# Designing a minibinder against ribosomal protein S16

The target is a eukaryotic version of 30S ribosomal protein S16, a component of the small ribosomal subunit.

Target sequence: MVVRLRLQRFGRKALPFYRIVAANARTPRDGKCLEYLGNYNPVPHKITGEKEVQLNADRIRYWLAVGAQPSDRVAWLLAKAGIMPSRPSMLKTRKPKKEAED

The binder is a helical miniprotein of 83 residues.

Starting design: HMSKEELKAAAKAVLAEIDALKDQIPEESRDEELDFLSEMLEDARQFVEEYANTVEKAEMALAFVQNVKEEFEAYIAELEANQ

Predicted complex (target, then binder):
């Protein structure tokens, strides 16, 4: 059984939010998952103006340790959060300001 | 200080930039990640067209499409880094 760490799309059209989950690679993207690991919302929060990313770092580290394979989008999010090493594409782009943690 | 109409026009310009970025991606390279980002793009487009009906919502729309553009840029950069 191959476990993936991937995003599931929730919400309604035009107003999505996403969850990071551990799931069997053979299940549909938005189907049953093994564990809920966090959320990601690219629609900016009205008050902060920043996109929301919330991660359960301990559970994510557990799944990575047992061999779960993150999708590229999850890996990108985890690298930004410092849970995984920076990706090559991130090293090409300087981020001179606002690394605000939500 | 931009009007609602100016903010929506700016958001639509960003959407056009994203469409151009997506066109750079070969059909044979398309994958589940691009499918995910394409869904996000269409949500953002619909937000601009149907939900950006106040200055505040139009500001949110512009920020949303800019976030989507960042995601597409990162995706393309990773494709290029893997070549």
């Amino acid at each position: 059984m191959v476990v993936r760490l991937r995003l599931q799309r929730f919400g309604r059209k035009a107003l999505p939010f996403y969850r990071i989950v551990a799931a069997n690679a053979r299940t549909p993207r938005d189907g049953k998952c093994l564990e809920y690991l966090g959320n990601y919302n690219p629609v900016p929060h009205k008050i902060t103006g920043e996109k929301e990313v919330q991660l359960n770092a301990d559970r994510i580290r557990y799944w990575l340790a047992v061999g779960a394979q993150p999708s590229d989008r999850v890996a990108w999010l985890l690298a930004k959060a410092g849970i995984m090493p920076s990706r090559p594409s991130m090293l090409k782009t300087r981020k001179p300001k606002k690394e605000a943690e939500d | 200080h931009m009007s609602k109409e100016e903010l929506k026009a700016a958001a639509k310009a960003v959407l056009a930039e994203i469409d151009a970025l997506k066109d750079q991606i070969p059909e044979e390279s398309r994958d589940e990640e691009l499918d995910f980002l394409s869904e996000m793009l269409e949500d953002a487009r619909q937000f601009v067209e149907e939900y950006a009906n106040t200055v505040e919502k139009a500001e949110m729309a512009l920020a949303f499409v800019q976030n989507v553009k960042e995601e597409f840029e990162a995706y393309i950069a990773e494709l290029e880094a893997n070549q």

The site combines basic side chains, including the target's Arg9, Arg29, Lys46, Lys51, Arg73 and Arg87, with a largely nonpolar stretch around its Leu7, Pro16, Tyr18 and Pro42 to Pro44. The target's Asp72 and Trp76 lie on a helix within the site. The binder meets this surface mainly with its second and third helices.

All structures and binding effects described here are computed, and none has been measured. Each mutant is compared with the reference, the best design so far, which is initially the starting design.

## 1. Serine in place of Glu78

On the binder's third helix, Glu78 forms a salt bridge with the target's Arg87 and a hydrogen bond with its Ser89. Can a small polar residue do the job?

Predicted affinity decreases, and the reference stays. The mutant has no reliable modelled pose, so its contacts cannot be read. Serine probably lacks the reach and charge to hold the arginine.

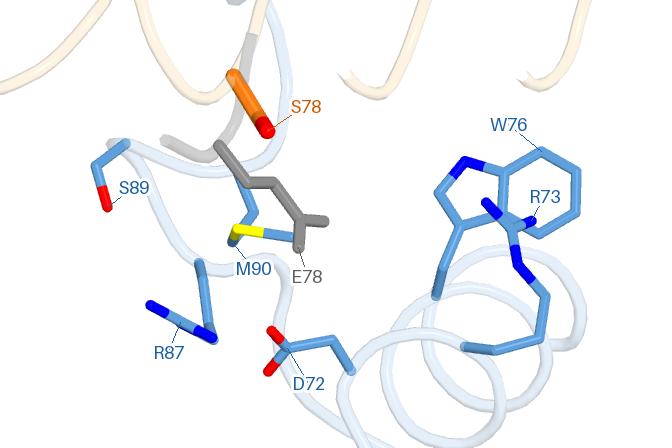
Serine in place of Glu78 near the target's Arg87 and Ser89, with the old side chain gray, the new one orange and target residues blue. Here and below, any dashes link polar atoms that lie close in one sampled model; the text follows the consensus of the predictions, so the two can differ.

## 2. Leucine in place of Glu78

The binder's Glu78 also packs against the target's Arg87 and Ser89. What happens with leucine, which offers bulk without polarity?

Computed binding goes down, and glutamate stays. Again the pose is uncertain. Since neither a small polar residue nor a larger nonpolar one substitutes, the carboxylate is probably what matters.

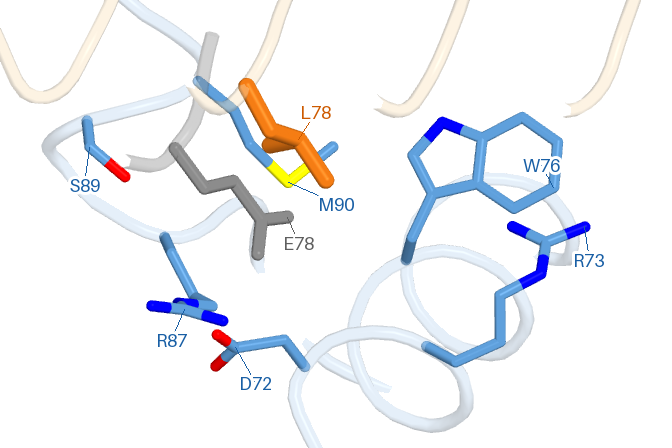
Leucine in place of Glu78, with the target's Trp76, Arg87 and Ser89.

## 3. Glutamine in place of Glu56

Early in the binder's third helix, Glu56 makes a salt bridge with Lys46 in a target loop. What follows if the side chain keeps its shape but loses its charge?

Predicted affinity increases, and this mutant becomes the reference. Gln56 hydrogen-bonds to the backbone of Lys46, while the binder's Met60 gains packing against the target's Pro44 and Lys46. A closer fit to the loop may contribute, though one comparison cannot show that the amide itself is responsible.

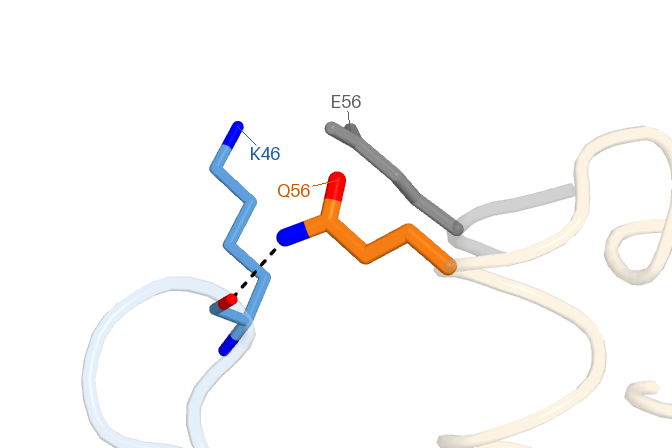
Glutamine in place of Glu56, beside the target's Lys46.

## 4. Isoleucine in place of Phe36

Phe36, on the binder's second helix, rests against the target's Leu7, Tyr18 and Arg29. How does a smaller, branched hydrophobic residue compare?

The mutation is predicted to be helpful and is carried forward. Ile36 itself keeps only the Arg29 contact, but the binder's Glu33 gains packing with the target's Arg73, and its Phe64 with the target's Pro44. Removing the ring may let the helices settle more comfortably.

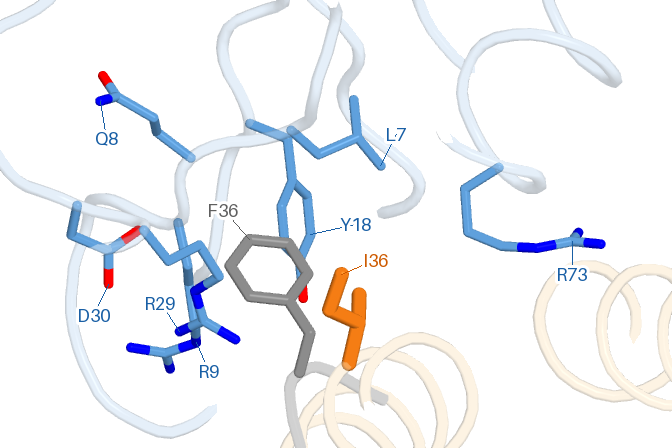
Isoleucine in place of Phe36, among the target's Leu7, Tyr18 and Arg29.

## 5. Asparagine in place of Glu70

From the third helix, the binder's Glu70 forms salt bridges with the target's Lys51 and Lys80 and leans on its Trp76. What does a shorter, neutral residue do here?

Computed binding goes down, so the reference is unchanged. Asn70 makes no lasting contact, and the binder's Phe64, Asn67 and Glu71 lose some packing, although new contacts appear elsewhere. The cause could be lost charge or lost length, since this mutation changes both.

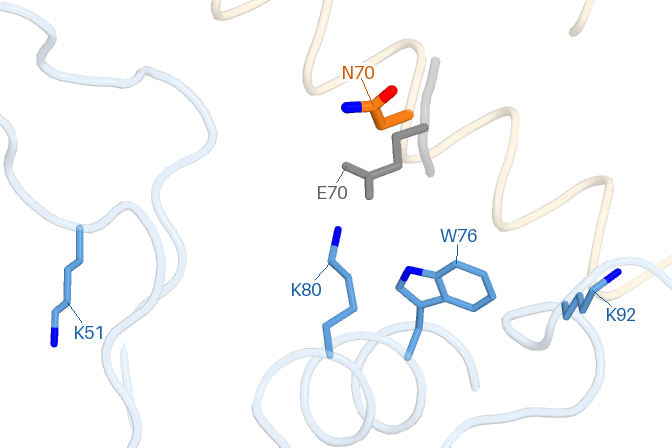
Asparagine in place of Glu70, with the target's Lys51, Trp76 and Lys80.

## 6. Aspartate in place of Glu33

Early in the second helix, the binder's Glu33 hydrogen-bonds to the backbone of the target's Asp72 and Arg73 and forms a salt bridge with Arg73. What if the acid is one carbon shorter?

Predicted affinity increases, making this the new reference. Asp33 keeps a backbone hydrogen bond to Asp72, despite their like charges, and still packs against Arg73 without the salt bridge. The binder's Glu32 now pairs with the target's Arg6, while its Ile36 reaches the target's Tyr18 and its Glu39 the target's Arg9. The shorter side chain may draw the helix closer.

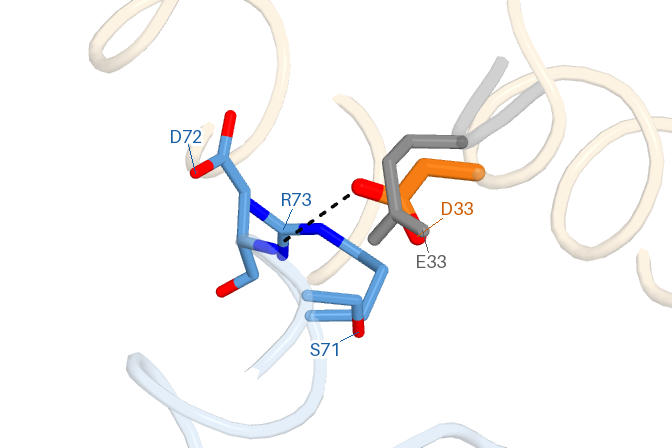
Aspartate in place of Glu33, beside the target's Ser71, Asp72 and Arg73.

## 7. Glutamine in place of Tyr75

Tyr75, on the binder's third helix, only grazes the target's Arg73. How does a flexible amide fare instead of the ring?

Computed binding goes up, and glutamine joins the reference. Gln75 packs against and hydrogen-bonds to both Asp72 and Arg73 of the target. An amide can donate and accept hydrogen bonds, which plausibly suits an acid and a base lying side by side.

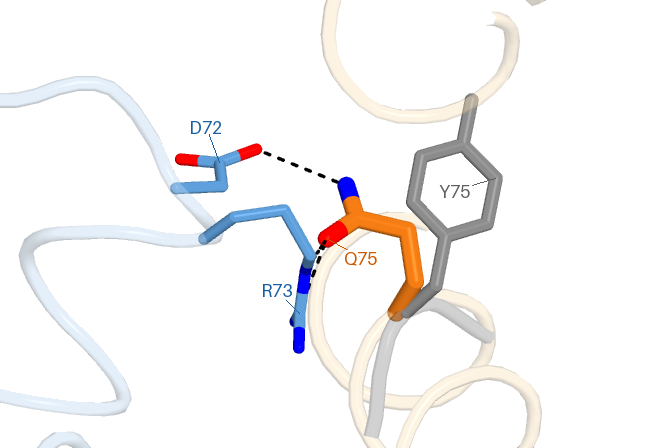
Glutamine in place of Tyr75, facing the target's Asp72 and Arg73.

## 8. Tryptophan in place of Met60

The binder's Met60, also on the third helix, lies against the target's Lys46. What does a large aromatic side chain change?

This mutation is predicted to be harmful, and methionine stays. Trp60 touches the same lysine and finds no new partner. The contacts do not explain the loss, though a rigid ring may adapt less readily to the loop.

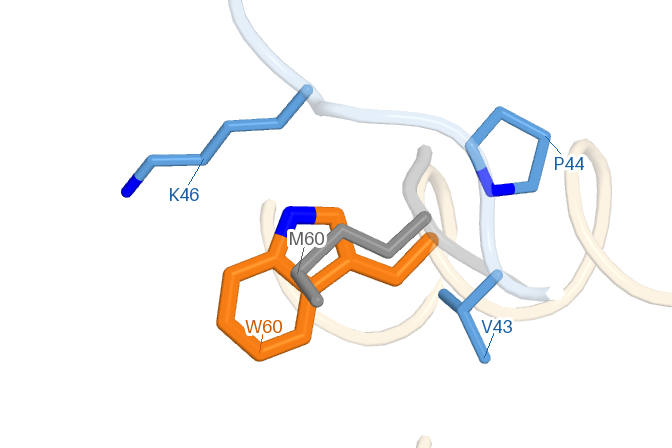
Tryptophan in place of Met60, near the target's Val43, Pro44 and Lys46.

## 9. Glutamate in place of Ala63

About one helical turn along, the binder's Ala63 touches the target's Pro44. How does this spot respond to a longer, charged residue?

The mutation is predicted to be harmless but brings no gain, so it is not kept. Glu63 still packs against Pro44 and forms no salt bridge. Its carboxylate probably points into solvent.

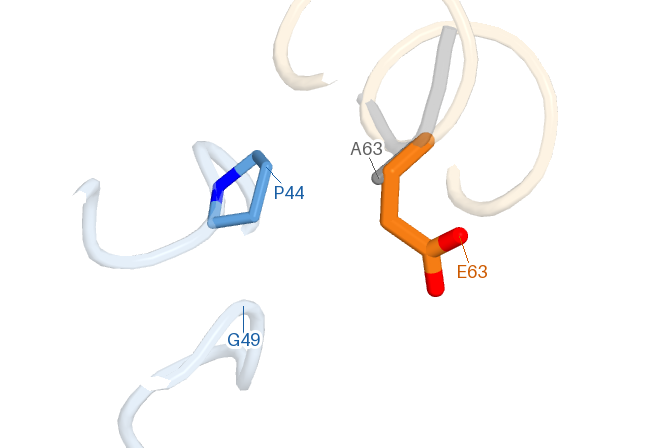
Glutamate in place of Ala63, with the target's Pro44 and Gly49.

## 10. Phenylalanine in place of Met40

Midway along the binder's second helix, Met40 packs against the target's Tyr18 and Pro42. What does an aromatic ring make of this nonpolar patch?

Predicted affinity decreases sharply, and the reference stands. Phe40 keeps Tyr18 but trades Pro42 for the target's Tyr40. New contacts from the binder's Asp43 and Ala81 do not compensate. The ring may be the wrong shape for a space that methionine can bend into.

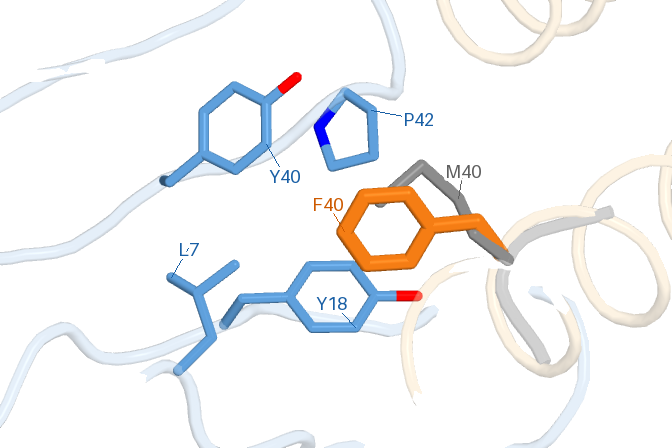
Phenylalanine in place of Met40, among the target's Leu7, Tyr18, Tyr40 and Pro42.

## 11. Isoleucine in place of Met40

Isoleucine is close to methionine in size but branches near the backbone. How does it handle the target's Tyr18 and Pro42, the partners of the binder's Met40?

Computed binding goes down steeply, so methionine remains. Ile40 reaches only Tyr18, and the binder's Gln75 loses its packing with the target's Arg73. Both replacements give up Pro42, suggesting that this position needs a long, unbranched chain as well as hydrophobicity.

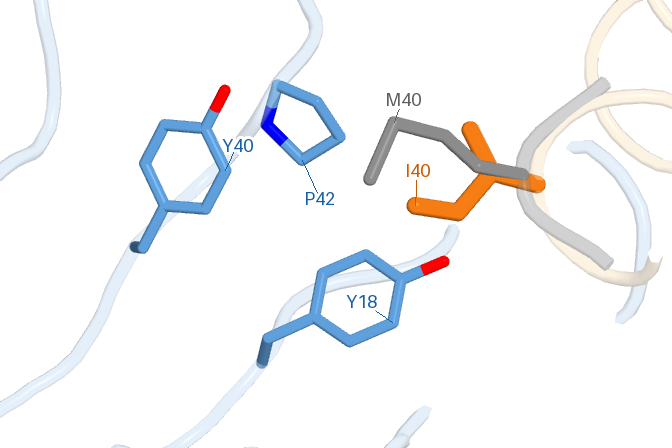
Isoleucine in place of Met40, with the target's Tyr18, Tyr40 and Pro42.

## 12. Leucine in place of Glu71

The binder's Glu71, on the third helix, hydrogen-bonds to the target's Tyr40, forms a salt bridge with its Arg73, and packs against its Tyr40 and Trp76. What happens without the carboxylate?

Predicted affinity is about the same, and the reference keeps glutamate. Leu71 preserves the packing on both rings while the polar bonds disappear, as does the hydrogen bond from the binder's Gln75 to the target's Asp72. Nonpolar contact may supply much of this position's value, or leucine may be cheaper to bury.

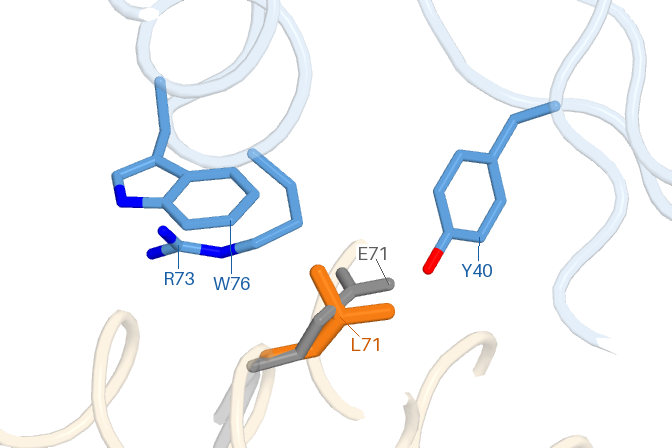
Leucine in place of Glu71, near the target's Tyr40, Arg73 and Trp76.

## 13. Glutamate in place of Gln56

The binder's Gln56 packs against the target's Lys46 and hydrogen-bonds to its backbone. What does the original glutamate do now that other positions have changed?

Computed binding holds roughly level, and glutamine stays. Glu56 makes only glancing contact with Lys46. Farther away, the binder's Glu78 loses its hydrogen bond to the target's Ser89 but, along with the binder's Ala81, gains packing on the target's Pro88. Glutamine's earlier advantage may therefore depend on the surrounding sequence.

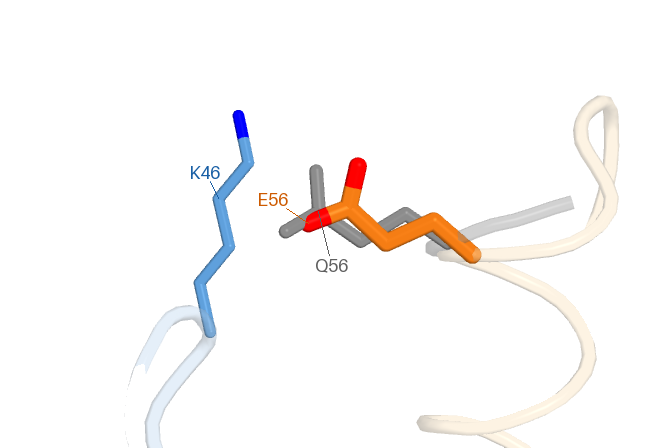
Glutamate in place of Gln56, beside the target's Lys46.

## 14. Tyrosine in place of Asn67

In the middle of the third helix, the binder's Asn67 hydrogen-bonds to the backbone of the target's Pro42 and touches its Lys51. What does a much larger side chain bring?

The mutation is predicted to be very harmful and is dropped. Tyr67 packs widely, against the target's Tyr40, Pro42, Lys51 and Trp76, but the backbone hydrogen bond is gone. The binder's Asp33, Glu70 and Glu71 also lose interactions. The ring probably crowds the interface, so touching more residues need not mean fitting better.

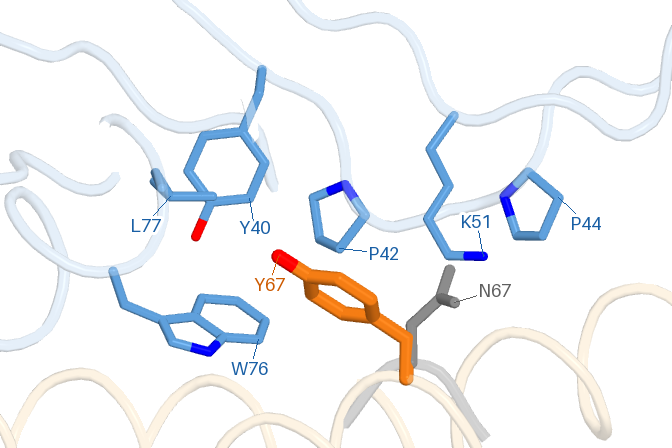
Tyrosine in place of Asn67, among the target's Tyr40, Pro42, Lys51 and Trp76.

## 15. Aspartate in place of Glu70

The binder's Glu70 still engages the target's Lys51, Lys80 and Trp76. What if it is shortened with its charge intact?

Predicted affinity scarcely moves, and the reference is retained. Like asparagine, Asp70 has no persistent contact, yet this time its neighbours keep theirs. Although the mutants come from different references, the comparison suggests that negative charge near the lysines matters more than particular salt bridges.

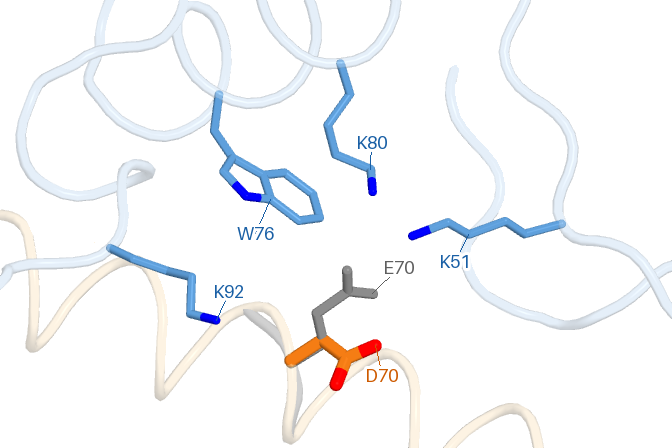
Aspartate in place of Glu70, with the target's Lys51, Trp76 and Lys80.

## 16. Glutamate in place of Phe64

Phe64, on the binder's third helix, sits against the target's Pro16, Pro42, Val43 and Pro44. How does an acid fare at this part of a generally basic target?

Computed binding goes down a long way, and phenylalanine stays. No dependable pose emerges for the mutant. The likely cost is twofold: the ring's packing is removed, and a charge is placed among residues that cannot balance it.

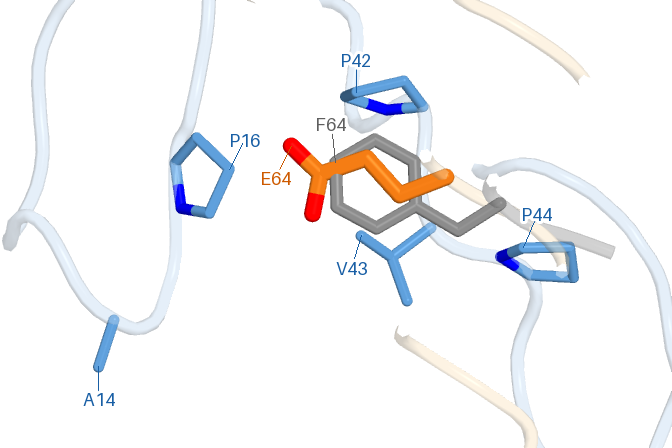
Glutamate in place of Phe64, with the target's Pro16, Pro42, Val43 and Pro44.

## 17. Alanine in place of Leu37

On the second helix, the binder's Leu37 touches only the target's Arg73. What comes of trimming it to a methyl group?

Predicted affinity decreases greatly, and leucine is kept. Ala37 has no stable contact with the target. The binder's Asp33 also loses packing with the target's Asp72, and its Glu70 and Glu71 with the target's Trp76. Losses on both helices suggest that leucine helps brace the binder's interface.

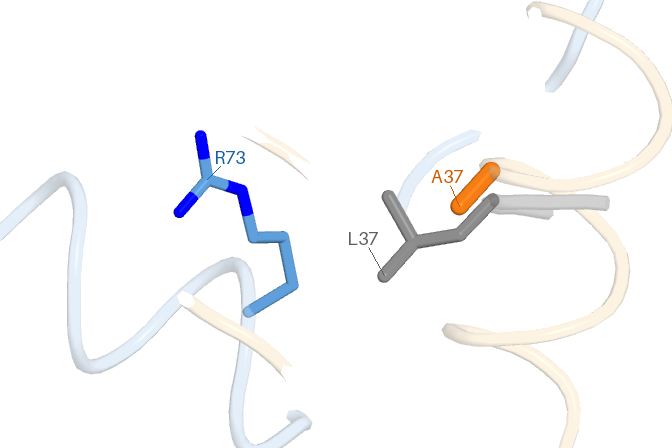
Alanine in place of Leu37, near the target's Arg73.

## The best design and what the target wants

The best design carries aspartate in place of Glu33, isoleucine in place of Phe36, glutamine in place of Glu56 and glutamine in place of Tyr75. Its predicted binding is far better than that of the starting design, and its interface is modelled with confidence.

Final design: HMSKEELKAAAKAVLAEIDALKDQIPEESRDEDLDILSEMLEDARQFVEEYANTVQKAEMALAFVQNVKEEFEAQIAELEANQ

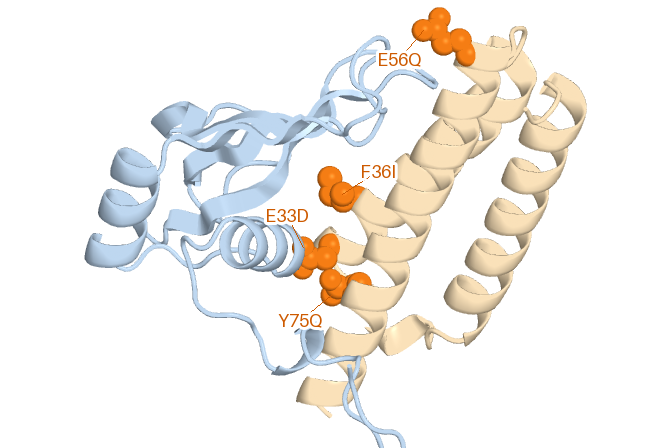
The final complex, with the target pale blue, the binder pale orange and side chains that differ from the start as orange spheres.

The predictions favor a closely fitted nonpolar centre. The binder's Met40 supplies a flexible chain across the target's Tyr18 and Pro42, its Phe64 a ring against the target's prolines and Val43, and its Leu37 hydrophobic bulk beside the target's Arg73. Isoleucine is preferred to phenylalanine at binder position 36, and methionine to tryptophan at 60.

Around that centre, they favor well-placed polar groups: Asp33 and Gln75 facing the target's Asp72 and Arg73, Asn67 at the backbone of the target's Pro42, Glu78 by the target's Arg87, and an acid at position 70 near the target's lysines. Binder positions 56, 63 and 71 accept the alternatives tried in the improved design. The binder's Glu39 and Asp43 form salt bridges with the target's Arg29 and Arg9, respectively, but their importance is untested.

The predictions argue against large rings at binder positions 40, 60 and 67, branching at 40, a charge in place of Phe64, trimming Leu37, and removing the negative charge at 70 or 78.